The target was a putative bacterial endonuclease.

Target sequence: MEKYYVYLLVSLMDNSWYIGYTSNLDERIIQHNSGRTITTSKKMPWEILYYEVSFTKQDAIAREKYLKSGMGRRYLKNRLKNQLDF

Starting nanobody, numbered sequentially like the target: QVQLQESGGGLVQAGGSLRLSCAASGGNVFNGTVAWFRQAPGKAREFAAGIFAYRDRIDYEDSVKGRFTISRDNAKNTMYLQMNSLKPEDTAVYYCAARPSARGDSGEDYYGKLYWGKGTQVTVSS

This is the structural model for those sequences.
Amino acid sequence: MEKYYVYLLVSLMDNSWYIGYTSNLDERIIQHNSGRTITTSKKMPWEILYYEVSFTKQDAIAREKYLKSGMGRRYLKNRLKNQLDF
Amino acid sequence: QVQLQESGGGLVQAGGSLRLSCAASGGNVFNGTVAWFRQAPGKAREFAAGIFAYRDRIDYEDSVKGRFTISRDNAKNTMYLQMNSLKPEDTAVYYCAARPSARGDSGEDYYGKLYWGKGTQVTVSS
Repeated sequence: MEKYYVYLLVSLMDNSWYIGYTSNLDERIIQHNSGRTITTSKKMPWEILYYEVSFTKQDAIAREKYLKSGMGRRYLKNRLKNQLDF
Repeated sequence: QVQLQESGGGLVQAGGSLRLSCAASGGNVFNGTVAWFRQAPGKAREFAAGIFAYRDRIDYEDSVKGRFTISRDNAKNTMYLQMNSLKPEDTAVYYCAARPSARGDSGEDYYGKLYWGKGTQVTVSS
């Protein structure tokens, strides 16, 4: 069964957030920290502080869209309030 | 209250070596992500070296690969940066940073906030 990861990166530089999805989380974090991703390259390094697993691509895409929204951001802040520097 | 304090900085000739230490008081914080950053005069702070909680991945900025080695000693609540083959371009204030982790009763991981040290000056003369 193929797994899809919806993940939160947090920049060690300035605590900014990046939300994405991937079928290969290990490879994706390497890409974000290699300078190849224009959106994330200026705030390297990134670390993964949260992820969710979906078993369909469509569910992962829908979940990524939600977590990028204002409601989704509030959800993450509440869930992670003892982990993240806000 | 957790506090981080760097030591081991100073003036060194190009080609020389220094070992920076970062000690923590007020809690055990080096069991998760540990990192060294540096800031040269008039420049933005930049990442130098890190051990990341995710997969215990070790990574270095390209300009220091092969010359710098990050390590930690959790028993001493201390982490280190061994800096060899130093160049004038390595002149900067060096900061340690740490995010502790803990394992929950059900095997889940918890991460704390990111703590920063106050910095130590490294000056490499030509």

All structures and binding outcomes here were computed, not measured.

The first mutant, R99Y, was predicted to bind about as well as the starting design and was not kept. In the binder's CDR3, R99 had formed a salt bridge with target E47 and rested against L49. Tyrosine gave up the bridge but covered the target's hydrophobic V10, L12 and L49, while the binder's A53 and Y54 gained backbone hydrogen bonds to E47. Gains and losses apparently cancelled.

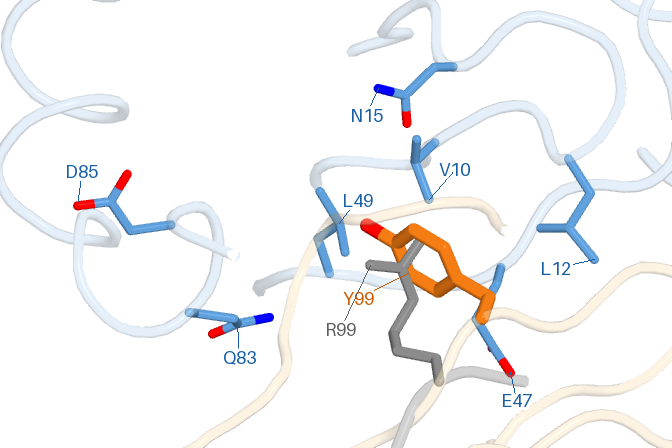
R99Y near target V10, L12, E47 and L49, with the old side chain gray, the new one orange and target residues blue. Throughout, dashed lines are the polar contacts of just the one model drawn; the discussion ignores those that don't recur across predictions.

K113Q was computed to be neutral, so the starting design stayed. Lysine at this CDR3 position only grazed target Q83 and D85, and glutamine did the same, suggesting that the charge contributed little in this pose.

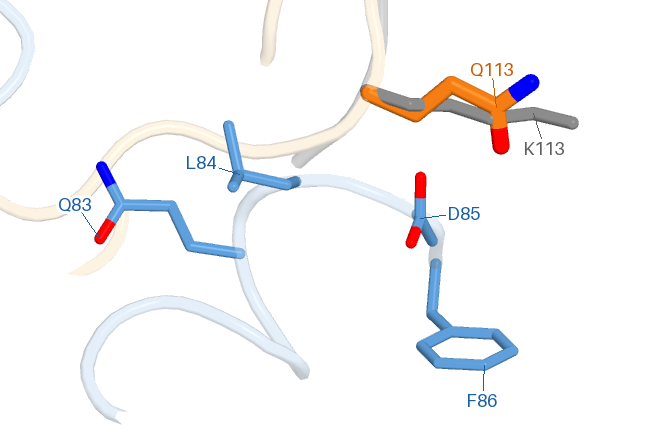
K113Q beside target Q83, L84, D85 and F86.

Y111R was predicted to bind better and became the best design so far. The CDR3 tyrosine had lain against target L49 and Q83, whereas arginine, a long and flexible donor, hydrogen-bonded to the backbone and side chain of target N82. The pose shifted too, bringing binder R99 to target N15 and binder K113 against target D85, although some CDR2 packing was lost. The benefit may have come from this rearrangement as much as from arginine's own bonds.

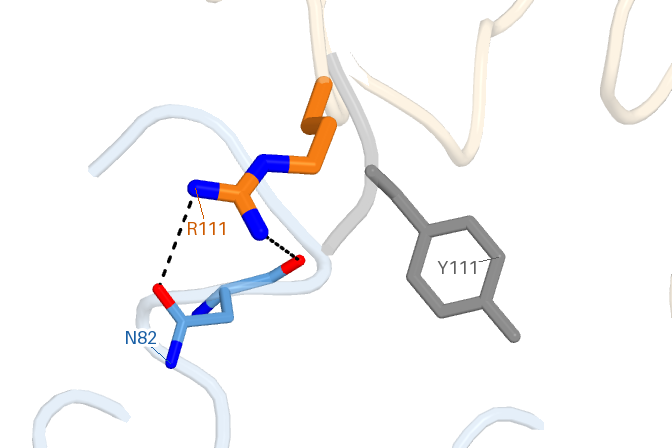
Y111R and target N82, with the old binder laid onto the new pose.

On that background, R99W was computed to be unfavorable and was dropped. R99 had touched target V10 and L12, hydrogen-bonded to N15 and the S11 backbone, and paired with E47. Tryptophan retained only L12, and the binder shifted, with its R111 no longer packed against target N82. The bulky ring seemed to offer too little in return for the polar bonds.

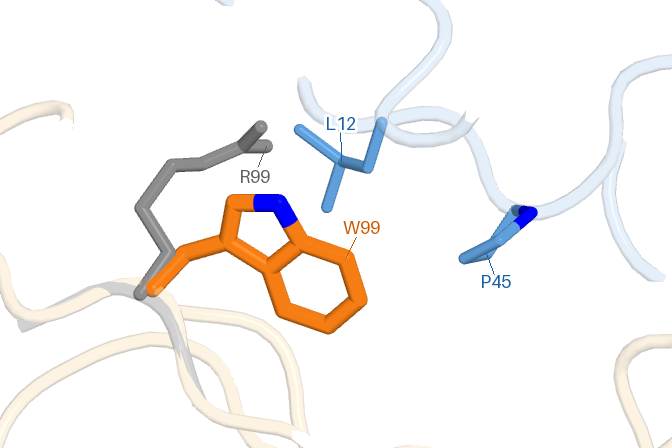
R99W near target L12 and P45, with the old binder laid onto the new pose.

R99Y, now in the presence of R111, was predicted to bind better and was carried forward. Tyrosine replaced arginine's polar bonds with packing against target V10 and L49, and binder Y54 regained target L25. Its ring plausibly fitted this hydrophobic patch better than tryptophan's had. The same edit had been neutral in the starting design, so its value depended on position 111, perhaps through the altered pose.

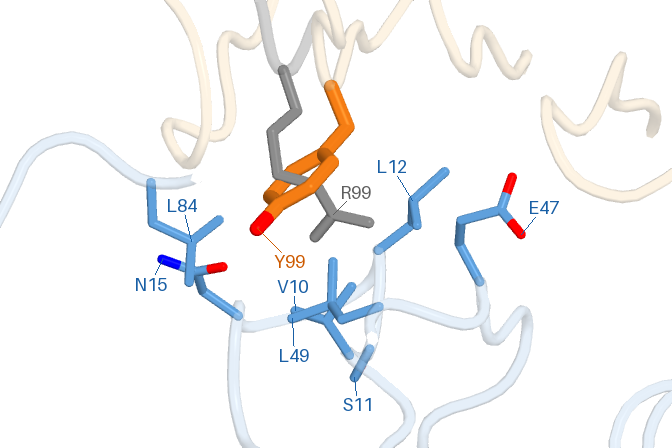
R99Y among target V10, S11, L12, N15, E47 and L49.

The mutant A53L+Y99D+L114I was predicted to bind far worse than the best design so far and was discarded. Binder A53 had made a backbone hydrogen bond to target E47, Y99 had covered target V10 and L49, and L114 had touched target L12 and D14. The mutant could not be placed reliably, leaving no new contacts to compare. Aspartate on a hydrophobic patch near acidic E47 was a plausible liability, but the edits were not separated.

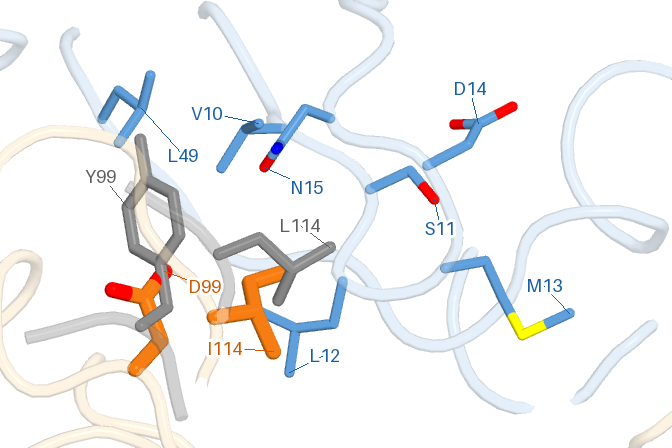
The Y99D+L114I edits near target V10, L12, D14 and L49.

R57V was computed to be strongly unfavorable and was not kept. In CDR2, the long arginine side chain had leaned on I30 in a target helix, while the short, branched valine found no lasting partner. That small loss did not readily explain so large a penalty.

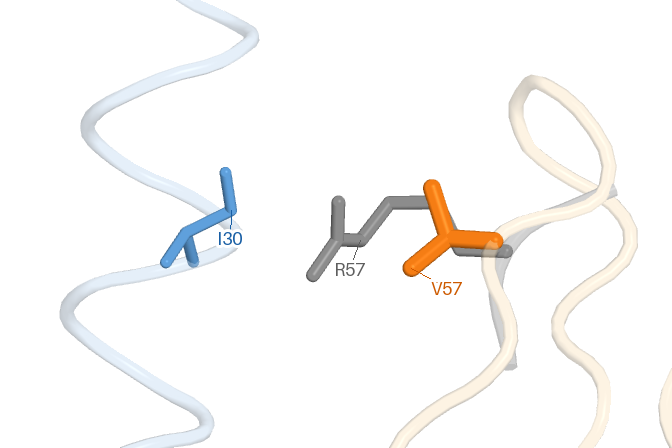
R57V beside target I30.

With Y54K, the nanobody was predicted to bind far worse, so tyrosine stayed. This CDR2 residue had nestled against target L25, I29 and I48, hydrogen-bonding to D26 and, through its backbone, to E47. No dependable binding geometry emerged for lysine. A flexible, charged chain was presumably a poor substitute for a ring among those hydrophobic side chains.

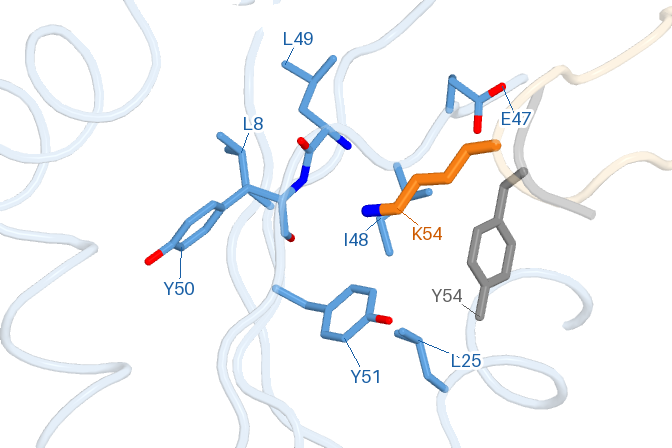
Y54K near target L25, E47 and I48, with the mutant laid onto the earlier design's pose.

Y99R+Y110T+R111F was computed to be highly unfavorable and was set aside. R99 recovered its salt bridge with target E47 but did not cover V10. Phenylalanine only brushed target N82, Q83 and L84, without the hydrogen bonds R111 had made to the N82 and D85 backbones. Position 110 had no stable contact before or after. Binder A53 and Y54 also lost their backbone bonds to E47, so the damage could not be assigned to one edit.

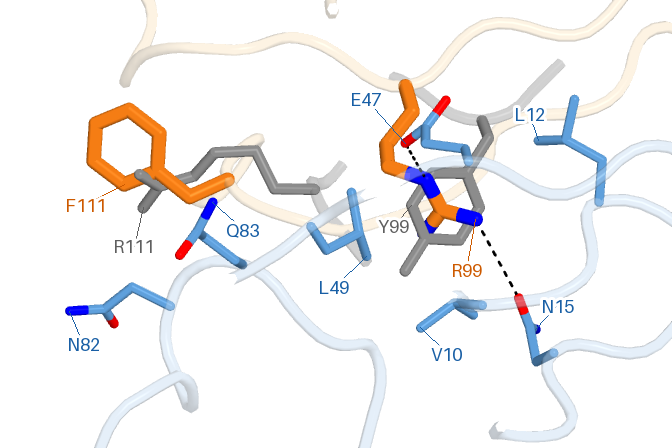
The Y99R+R111F edits near target V10, E47, L49, N82 and Q83.

Y54L was predicted to bind worse and was rejected. Leucine kept the backbone bond to target E47 and sat against E47 and I48, but lost L25, I29 and the hydrogen bond to D26. Neighboring binder R55 switched its salt bridge from D26 to E47. Hydrophobicity alone therefore seemed insufficient at position 54.

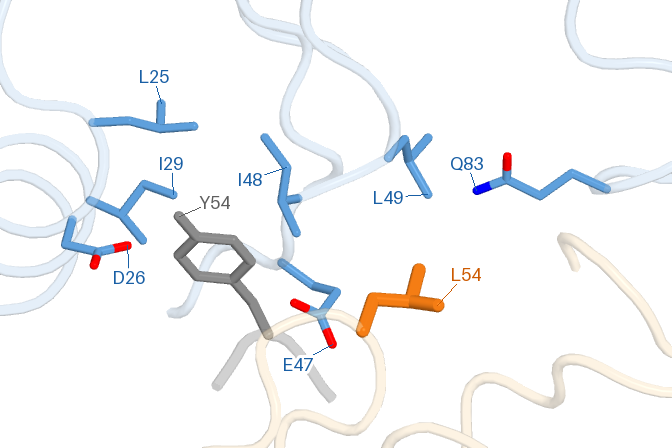
Y54L among target L25, D26, I29, E47 and I48.

N31S+D109K+L114T was computed to be favorable, and all three edits entered the best design so far. Neither position 31 in CDR1 nor 109 in CDR3 held a persistent target contact, before or after. L114 had rested on target L12 and D14; threonine stayed against L12 and added hydrogen bonds to its backbone and to N15. A small hydroxyl-bearing side chain suited these polar groups and was the likeliest source of the gain, although no mutant isolated it.

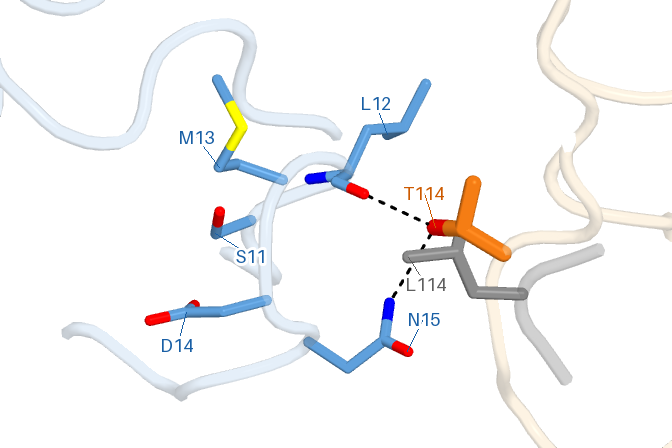
L114T beside target S11, L12, M13, D14 and N15.

The combination T33S+Y54R+P100L was predicted to bind worse and was not carried forward. Serine in CDR1 preserved the hydrogen bond to target E47 but lost L12. R54 bonded to target Q83 and the I48 backbone while leaving D26 and I29, and binder R55 again traded D26 for E47. L100 lost proline's glancing contact with target F86. The departure from D26 echoed Y54L, though any of the edits could have contributed.

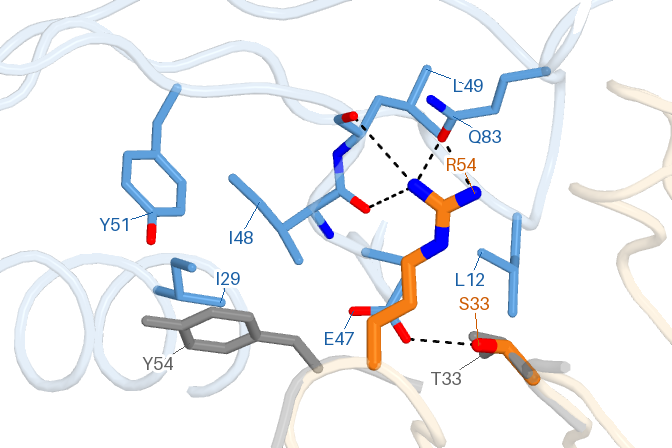
The T33S+Y54R edits near target L12, I29, E47, I48 and Q83.

Y54Q was computed to be unfavorable, leaving the best design so far unchanged. Like leucine, glutamine held on to target E47 and I48 but missed D26 and I29. Binder R55 picked up packing against I29 and I48, apparently without making up the loss. A polar tip without the ring did not seem to be enough.

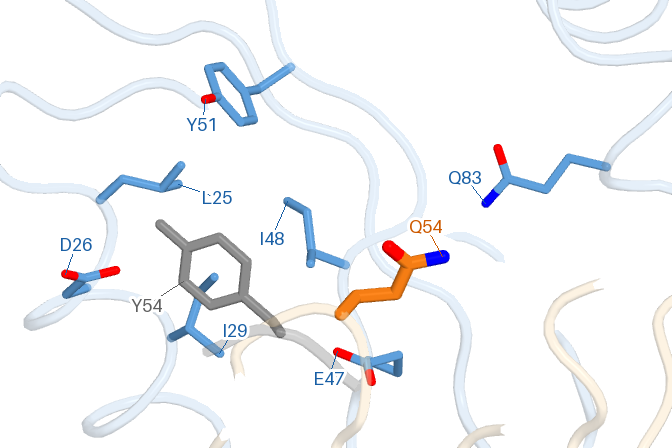
Y54Q among target D26, I29, E47 and I48.

For Y54W, predicted binding was essentially unchanged, and tyrosine was retained. Tryptophan preserved the hydrogen bonds to target D26 and E47 and the packing against I29 and I48, and extended to L25 and Y51. The extra surface brought no clear gain, but the result suggested that the site suited an aromatic ring carrying a hydrogen-bond donor.

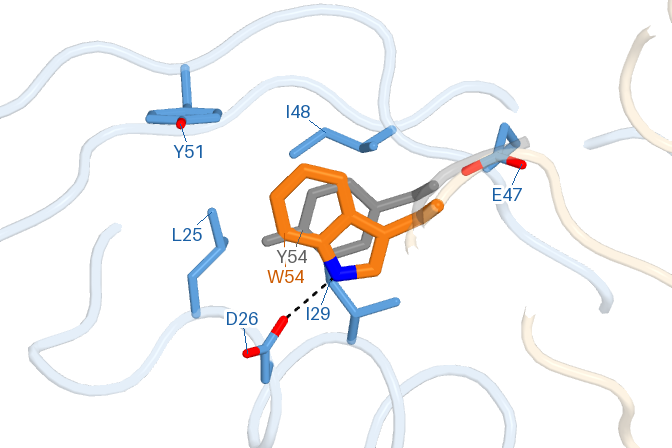
Y54W among target L25, D26, I29, E47, I48 and Y51.

E108P was computed to make little difference and was not adopted. The CDR3 glutamate had no regular partner on the target, and proline only skimmed target D85, while binder A102 gained contact with target Q83. The position appeared peripheral to the interface.

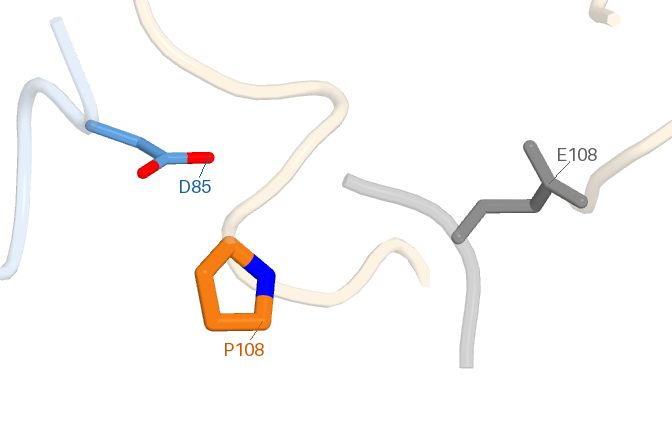
E108P and target D85, with the old binder laid onto the new pose.

R55K+Y99Q+R111Y was predicted to bind far worse and was discarded. K55 maintained the salt bridge with target D26. Q99 kept target L12 but lost V10 and L49, and Y111 settled against target Q83, where R111 had by then only grazed L84. Binder T114 also lost its backbone bond to target N15. Uncovering the hydrophobic patch was one plausible cause, but the edits were tested only together.

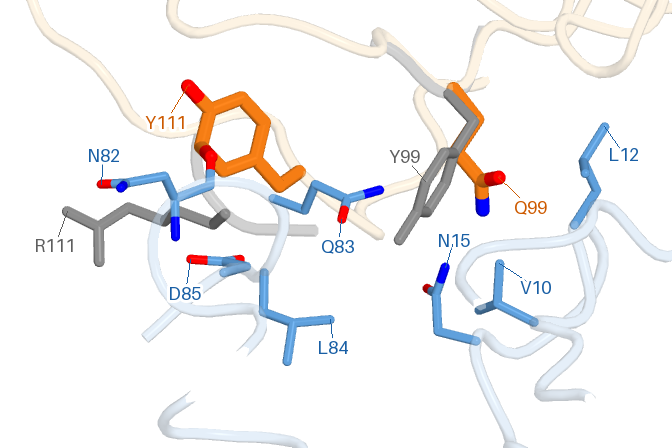
The Y99Q+R111Y edits near target V10, L12, N15, Q83 and L84.

The best design overall carried N31S+R99Y+D109K+Y111R+L114T. It was predicted to bind far better than the starting nanobody, with a confidently modelled interface.

Final sequence: QVQLQESGGGLVQAGGSLRLSCAASGGNVFSGTVAWFRQAPGKAREFAAGIFAYRDRIDYEDSVKGRFTISRDNAKNTMYLQMNSLKPEDTAVYYCAAYPSARGDSGEKYRGKTYWGKGTQVTVSS

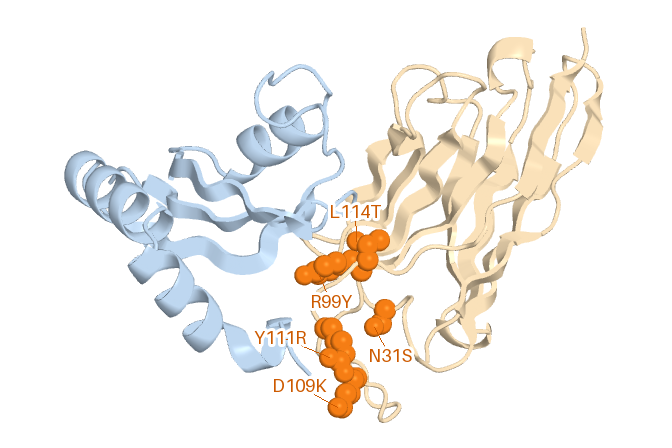
The final complex, with the target pale blue, the binder pale orange and side chains that differ from the start as orange spheres.

The predictions favored a binder whose CDR2 spanned the target's helix at D26, I29 and I30 and its strand at E47 and I48. That meant an aromatic hydrogen-bond donor, tyrosine or tryptophan, at binder position 54, a positive charge at 55 facing D26, and arginine at 57. Binder T33 and the backbone of A53 and Y54 held target E47, while framework F37, F47 and W116 covered target M13, M44 and P45.

In CDR3, they favored tyrosine at 99 over target V10, L12 and L49 once arginine occupied 111, although R111 itself ended with little direct contact. Threonine at 114, bonded to target L12 and N15, probably helped as well. Single edits at binder 108 and 113 changed little. The choices to avoid were lysine, leucine or glutamine at 54, valine at 57 and tryptophan at 99, and every combination that removed Y99 was also predicted to bind far worse.